# Designing a minibinder against bacterial shikimate kinase

How does a small protein hold on to a surface that is partly oily and partly charged? That is the problem posed by this site on bacterial shikimate kinase, where leucine, phenylalanine and methionine lie among arginines and glutamates. Covering nonpolar side chains generally favors association, whereas covering a charge costs it water, so a binder has to offer something in exchange.

Here is the target: MNIYFCGMIGSGKTAIGELLAQKVNRLFFDLDREMDRELGRSFHDLVHEKGWLAFRELEYKVCKRFSRMNRAVIALGGGTVRYEWNTDIFRGTGTMILLESSLATLAARVRQADRPRVNPGVSLEEDLERIWFSASHLYRGCADIIYHVDQGKSLAEEAQDIYSLIQAKKYLPQRAQRTQRNNLSKGKKC

And here is our starting binder, 66 residues long: MKMSKKIKEEIKELMKEYFDYELTEKDLEAFEKLYEEYMNGKRAKNFDEFKKVLIYKFLVYLEEKE

Co-folded model of the target and the binder:
Amino acid sequence: MNIYFCGMIGSGKTAIGELLAQKVNRLFFDLDREMDRELGRSFHDLVHEKGWLAFRELEYKVCKRFSRMNRAVIALGGGTVRYEWNTDIFRGTGTMILLESSLATLAARVRQADRPRVNPGVSLEEDLERIWFSASHLYRGCADIIYHVDQGKSLAEEAQDIYSLIQAKKYLPQRAQRTQRNNLSKGKKC
Amino acid sequence: MKMSKKIKEEIKELMKEYFDYELTEKDLEAFEKLYEEYMNGKRAKNFDEFKKVLIYKFLVYLEEKE
């Protein structure tokens, strides 16, 4: 079973995922990097030249390919789980961890990156706000664990917290896990 | 430039760990060229990065087999 990290751009999927992978002595894959490998260049250039539909086709191919692994730690793209054909691929292949962050934190982290906007013609903050307002139910709905990253902890402490949450979930029966998740539930709110 | 017994065992363990797949000696022949390229300074900077190259090639192999 794999460990997947999802969350909006700037949520820390790669940084936290790498530390978790080191902690559990497993390989780490960042699907944004794997999309660049498949394409042979930056996928940002693909989006700029051919638009979002071409990117979603590349993304689906890469998602399907990496879902065949076991025991890997995989960071998904910022928009990957907004599309149910991607989350359908990952369902039953691992544990999905949502990294949730305030929009202010996301904007601060993303401002220096040259990333394509989903809503062109608005500020970065408004773009992130529109995405979260329209899609938060998709992020939360696919998550087995929701982890809030705006708690003043180091990345190492956050990776340790997430490791502990995965271990606690692993010891619960599947029906009890669903009931327990609903009772502990931050993931039901979408 | 040929894969040592130790390297073959590492590749077998890699595919067992990440795919639950038991490589045969015939399967290992498919990795010989890739290993030779790695030993010539291509594909990866170190063996840990080479493992990711092996994983990628095996994923493509599984896709084509189906």
């Amino acid at each position: 079973m794999n460990i997947y990290f999802c969350g909006m751009i700037g949520s820390g999927k790669t940084a936290i995922g790498e530390l978790l992978a080191q902690k559990v002595n497993r390989l780490f894959f960042d699907l944004d990097r794997e999309m660049d490998r498949e394409l042979g260049r930056s996928f940002h250039d693909l989006v700029h030249e051919k638009g979002w539909l071409a990117f979603r086709e590349l993304e689906y191919k890469v998602c399907k390919r990496f879902s065949r692994m076991n025991r890997a730690v995989i960071a998904l793209g910022g928009g990957t789980v907004r599309y149910e054909w991607n989350t359908d691929i990952f369902r039953g292949t691992g544990t999905m961890i949502l990294l949730e962050s305030s929009l202010a934190t996301l904007a601060a982290r993303v401002r220096q990156a040259d990333r394509p906007r989903v809503n062109p013609g608005v500020s970065l903050e408004e773009d992130l706000e529109r995405i979260w307002f329209s899609a938060s139910h998709l992020y939360r709905g696919c998550a087995d664990i929701i982890y809030h990253v705006d708690q003043g902890k180091s990345l190492a402490e956050e990776a340790q917290d997430i490791y502990s949450l995965i271990q606690a979930k692993k010891y619960l029966p599947q029906r009890a896990q669903r009931t327990q998740r609903n009772n502990l539930s931050k993931g039901k709110k979408c | 430039m040929k894969m040592s017994k130790k390297i073959k065992e590492e590749i077998k363990e890699l595919m067992k760990e990440y795919f639950d797949y038991e490589l045969t000696e015939k399967d290992l022949e498919a990795f010989e060229k890739l290993y030779e390229e790695y030993m010539n300074g291509k594909r990866a900077k170190n063996f840990d990065e080479f493992k990711k190259v092996l994983i990628y090639k095996f994923l493509v192999y599984l896709e084509e087999k189906e």

Everything we will see, structures and outcomes alike, is computed rather than measured, with each mutation's effect inferred from how a predicted interface is rated.

At the start, the binder's first helix sets Y18 and F19 against the target loop around M69. Its third helix runs over the target's F29, F66 and M69, and the acidic residues at the binder's end meet the target's R65 and R68. We compare each candidate with the parent, meaning the best design so far.

1. In the K51E variant, the predicted bond with the target is much weaker than in the parent. The binder's K51, on the third helix, has no steady contact, and the glutamate only grazes the target's L27, so the contacts don't explain the drop. Reversing a charge near an arginine-rich surface may have effects at longer range. We keep the parent.

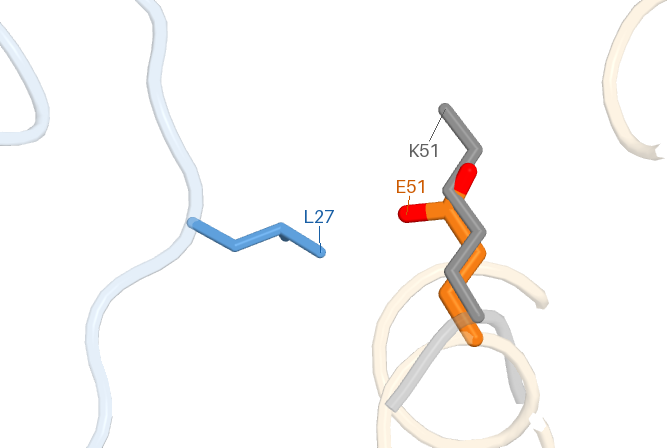
The binder's K51E beside the target's L27, with the old side chain in gray, the new one in orange and target residues in blue. In every panel, a dashed line is a polar contact in that particular model; the text follows the consensus of the predictions, so the two can differ.

2. With E63A in place, predicted binding falls. The binder's E63, late in the third helix, forms a salt bridge with the target's R65, while alanine hardly reaches R65 or R68. The binder's Y56 also loses its hydrogen bond to R65. That arginine is left short of polar partners, which probably accounts for the decline, and the mutation is dropped.

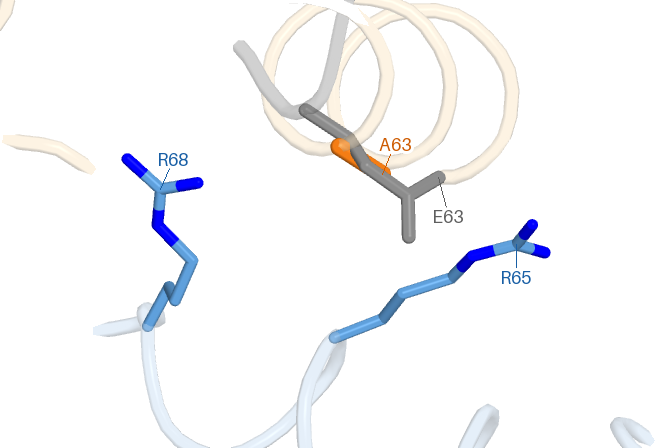
E63A on the binder, with the target's R65 and R68.

3. With Y18A+E66D, the modelled complex seems more loosely bound. The binder's Y18 packs against the target's L27, M69, R71 and A72 and hydrogen-bonds to the L27 backbone. Alanine retains only the backbone-to-backbone bond with the target's N70. At the binder's tip, the shorter D66 keeps the salt bridge to the target's R68 but no longer rests against it. The binder's I55 gains contact with L27, yet the parent stays. I suspect the missing ring most, though the two mutations aren't separated here.

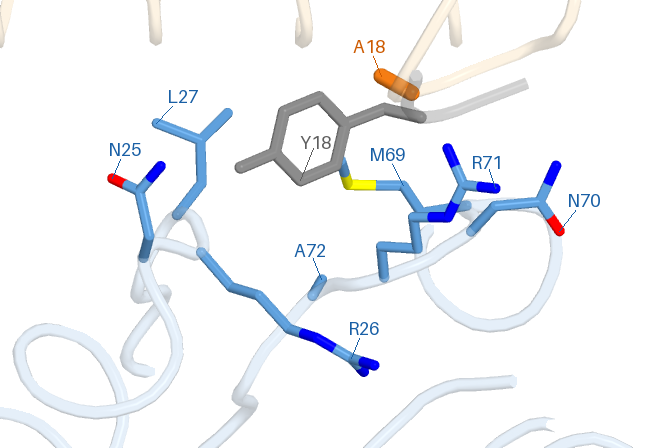
Y18A on the binder, facing the target's N25 to L27 and M69 to A72.

4. Once E63Q+E66Q is in the sequence, affinity is expected to be far lower. The binder's Q63 still hydrogen-bonds to the target's R65 and lies against it, and Q66 hydrogen-bonds to R68, but both salt bridges are gone. Glutamine has nearly the shape of glutamate, so we can infer that charge matters at one or both positions. The glutamates stay.

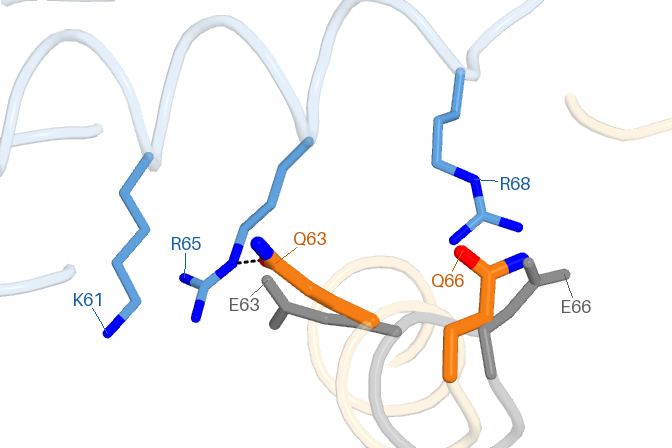
The binder's E63Q+E66Q, near the target's K61, R65 and R68.

5. In the I55W+Y56E variant, the modelled bond with the target is far weaker than in the parent. In the parent's third helix, I55 sits on the target's F29 and M69, while Y56 leans on R37 and hydrogen-bonds to E38 and R65. The variant has no reliable placement, so we can't read its contacts. Tryptophan may be too bulky, or the new acid may be repelled by the target's E34 and E38. Neither mutation is kept.

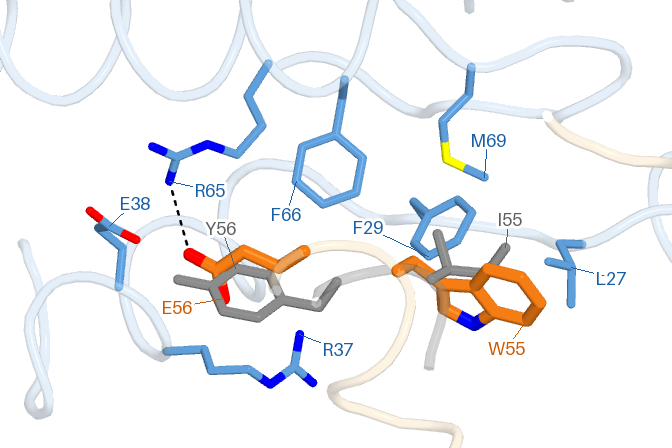
I55W+Y56E on the binder, with the target's L27, F29, R37, E38, R65, F66 and M69.

6. With E17P+Y56N in place, predicted binding falls sharply. The binder's N56 makes a hydrogen bond to the target's E34 but gives up the tyrosine's contacts with R37, E38 and R65. Position 17 only skims the target's N70 and R71 with either side chain. Proline, however, lacks a backbone hydrogen-bond donor and could distort the first helix right beside Y18. Either mutation could be responsible, and we keep neither.

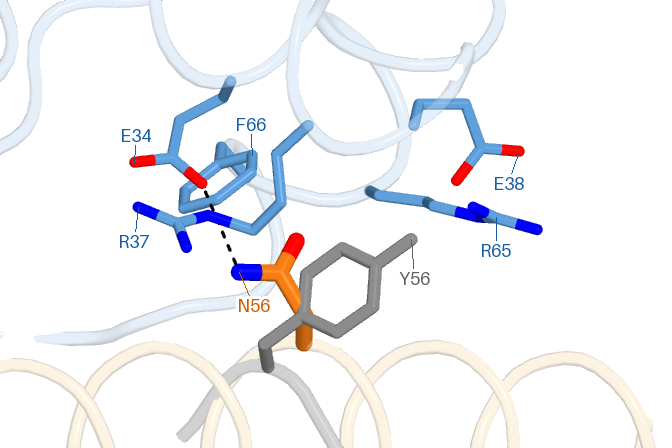
The binder's Y56N among the target's E34, R37, E38, R65 and F66.

7. With D20N+Y56L, the modelled complex seems about as tightly bound as before. Binder position 20, in a loop, just brushes the target's N70 either way. Leucine at 56 loses the tyrosine's hydrogen bonds, but it still packs against the target's R37 and now against F66. Nonpolar contact may be standing in for those bonds, unless D20N masks a cost. With no clear gain, the parent stays.

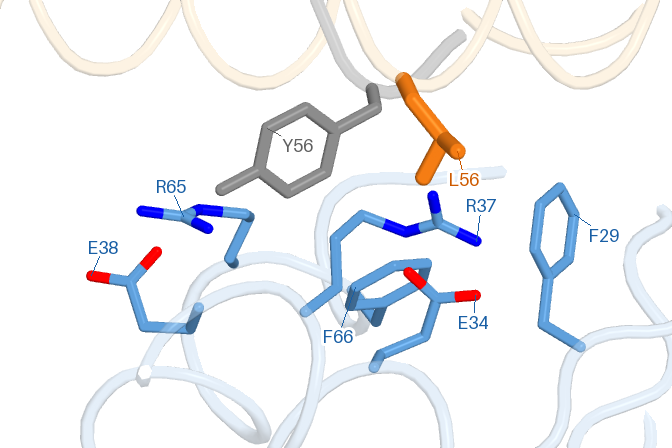
Y56L on the binder, with the target's F29, E34, R37, E38, R65 and F66.

8. Once M15I+L59M is in the sequence, affinity is predicted to be higher. Binder position 15, in the first helix, has no steady target contact before or after. In the third helix, M59 covers the same target residues as leucine: R65, F66 and M69. The new contacts appear elsewhere, with the binder's K51 settling on the target's L27 and E63 packing against R65. Flexible methionine may let the helix seat better, or I15 may adjust the binder's own fold. We can't divide the credit, and both mutations pass into the new parent.

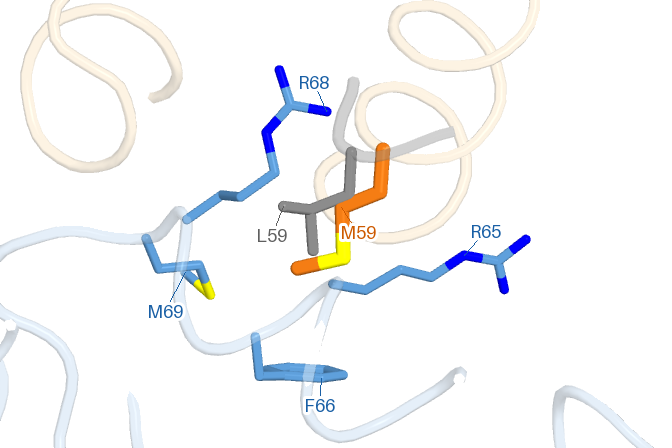
The binder's L59M against the target's R65, F66, R68 and M69.

9. In the E17W+F19I variant, the predicted bond with the target is weaker than in the parent. The binder's W17 packs against the target's R71 and makes a backbone hydrogen bond with it, where glutamate scarcely touched. The binder's D48 also gains contact with the target's L27. But F19 lay on the target's R68 and M69, and isoleucine holds no steady contact. Losing that ring plausibly outweighs the additions, and the pair is set aside.

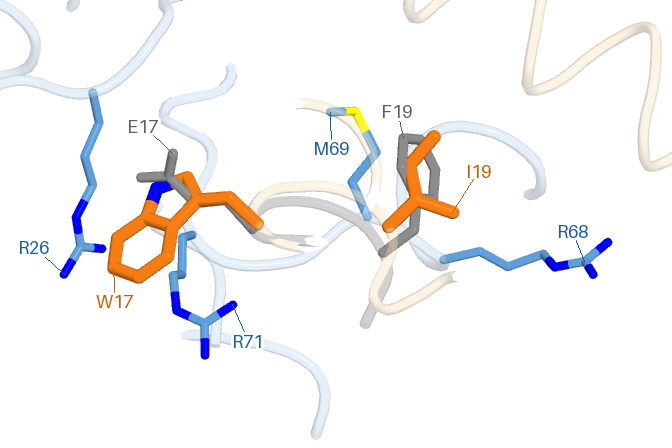
E17W+F19I on the binder, with the target's R26, R68, M69 and R71.

10. With K51Q+M59L in place, computed binding falls steeply. The binder's Q51 only grazes the target's L27, where lysine packed against it. Leucine, back at 59, touches the target's R65 and F66 but misses M69, which it reached in the starting design. Both changes thin the nonpolar contact, and a positive charge goes too, so the cause stays uncertain. We keep the parent.

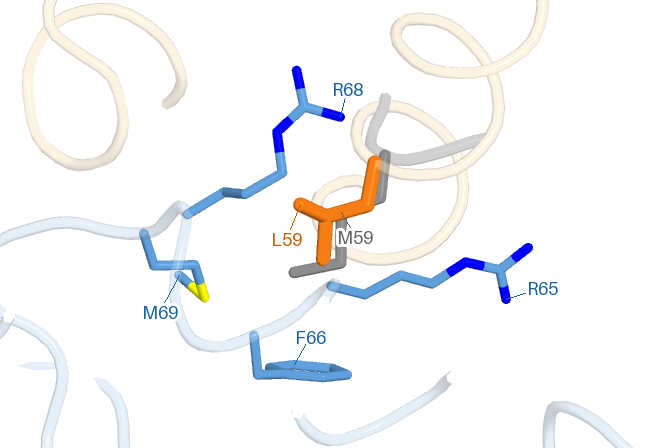
The binder's M59L, shown with the target's R65, F66, R68 and M69.

11. With I55L+M59F, the predicted complex seems much more loosely bound. The binder's L55 keeps the target's M69 but loses F29, while F59 has the same neighbors as methionine. Both replacements are hydrophobic, so shape is the likely issue: the branch moves at 55, and a rigid ring replaces a flexible chain at 59. We can't say which matters more, and neither goes forward.

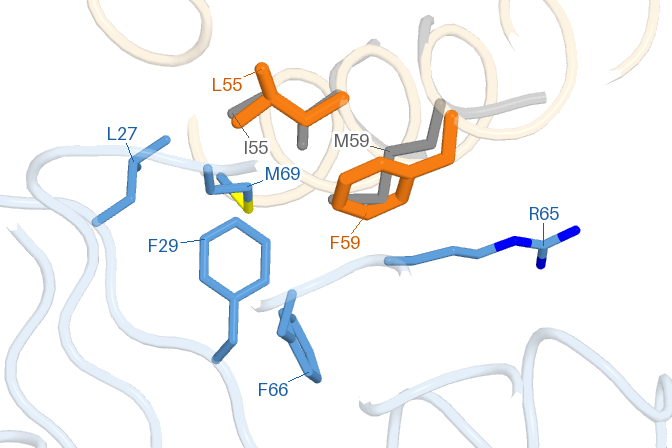
I55L+M59F on the binder, over the target's L27, F29, R65, F66 and M69.

12. Once Y18W+Y56E is in the sequence, modelled affinity is far lower. No dependable pose emerges to compare with the parent's. Tryptophan lacks the hydroxyl that the binder's Y18 can offer the target's L27 backbone, and it needs more room. Y56E has now appeared twice without a dependable pose, which makes it a suspect, though it had a tryptophan mutation for company each time. The parent stands.

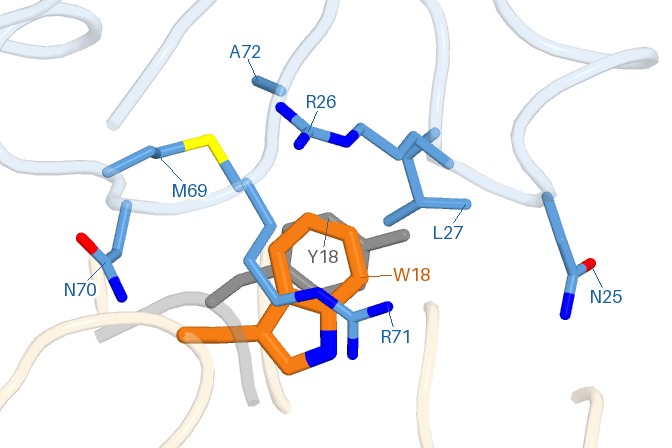
The binder's Y18W beside the target's N25 to L27 and M69 to A72.

13. In the K51E variant, now made on the current parent, the computed bond with the target is weaker. The binder's glutamate packs against the target's L27 just as lysine does, but the pose shifts. Contact with L27 therefore seems insufficient. Together with candidate 1, this suggests that an acid here disturbs the docking, and we keep the lysine.

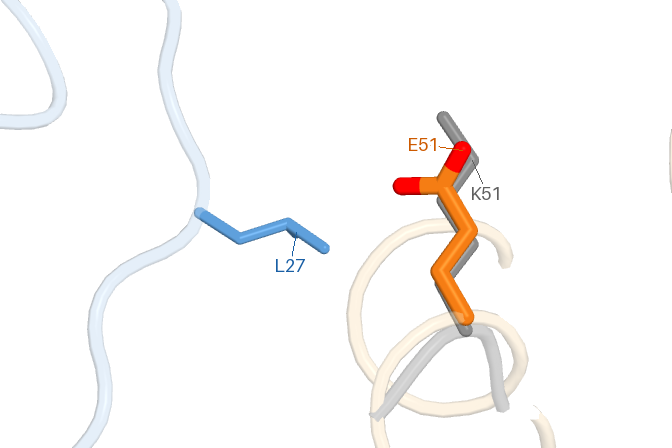
K51E on the binder, next to the target's L27.

14. With M59I in place, predicted binding stays about level. The binder's I59 touches only the target's R65, giving up F66 and M69, and K51 leaves the target's L27. Meanwhile the binder's Y56 comes to rest on R65 and F66, perhaps compensating. So methionine isn't the only workable side chain here, but without a gain it stays in the parent.

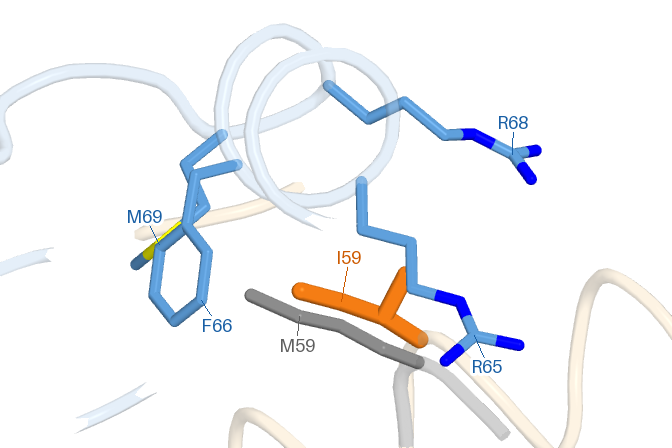
The binder's M59I, with the target's R65, F66, R68 and M69.

15. With Y56R, the modelled complex seems more tightly bound. The binder's arginine trades the tyrosine's hydrogen bond to the target's E38 for a salt bridge with E34. It still packs against the target's R37, despite their like charges. Elsewhere, the binder's K52 gains contact with the target's L27, and E63 stops packing against R65. A long side chain that both lies along R37 and pairs with an acid probably outweighs the repulsion. We carry this mutation forward.

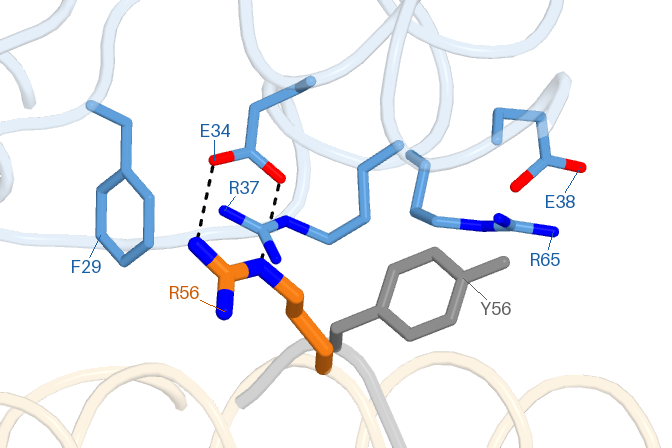
Y56R on the binder, among the target's F29, E34, R37, E38 and R65.

Our best design is thus M15I+Y56R+L59M, with a confidently modelled interface and much stronger predicted binding than the start.

Here is its sequence: MKMSKKIKEEIKELIKEYFDYELTEKDLEAFEKLYEEYMNGKRAKNFDEFKKVLIRKFMVYLEEKE

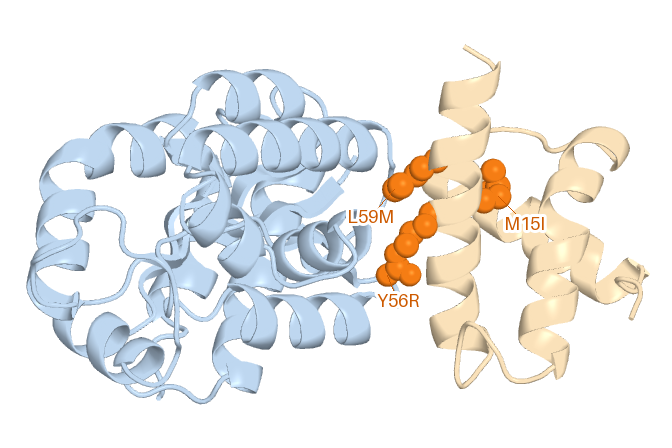
The whole final complex, with the target in pale blue, the binder in pale orange and the side chains that differ from the start as orange spheres.

So what does this target want? The predictions favor a well-fitted nonpolar center. The binder's Y18 and F19 supply rings against the loop around the target's M69, with Y18 also bonding to the L27 backbone. I55 covers the target's L27, F29 and M69, and K52 packs nearby while hydrogen-bonding to the F28 backbone. Position 59, facing the target's R65, F66 and M69, suits methionine or isoleucine.

Around that center, the predictions favor charges in particular places: arginine at binder position 56 for the target's E34, glutamates at 63 and 66 for R65 and R68, and lysine at 51. In the final model, the binder's E17 also pairs with the target's R71.

The clearest things to avoid are an acid at binder position 51 and the loss of the acid at 63. With less certainty, since these came in pairs, the predictions also discourage replacing the rings at 18 and 19, reshaping I55, or putting proline at 17, glutamate or asparagine at 56, or phenylalanine at 59.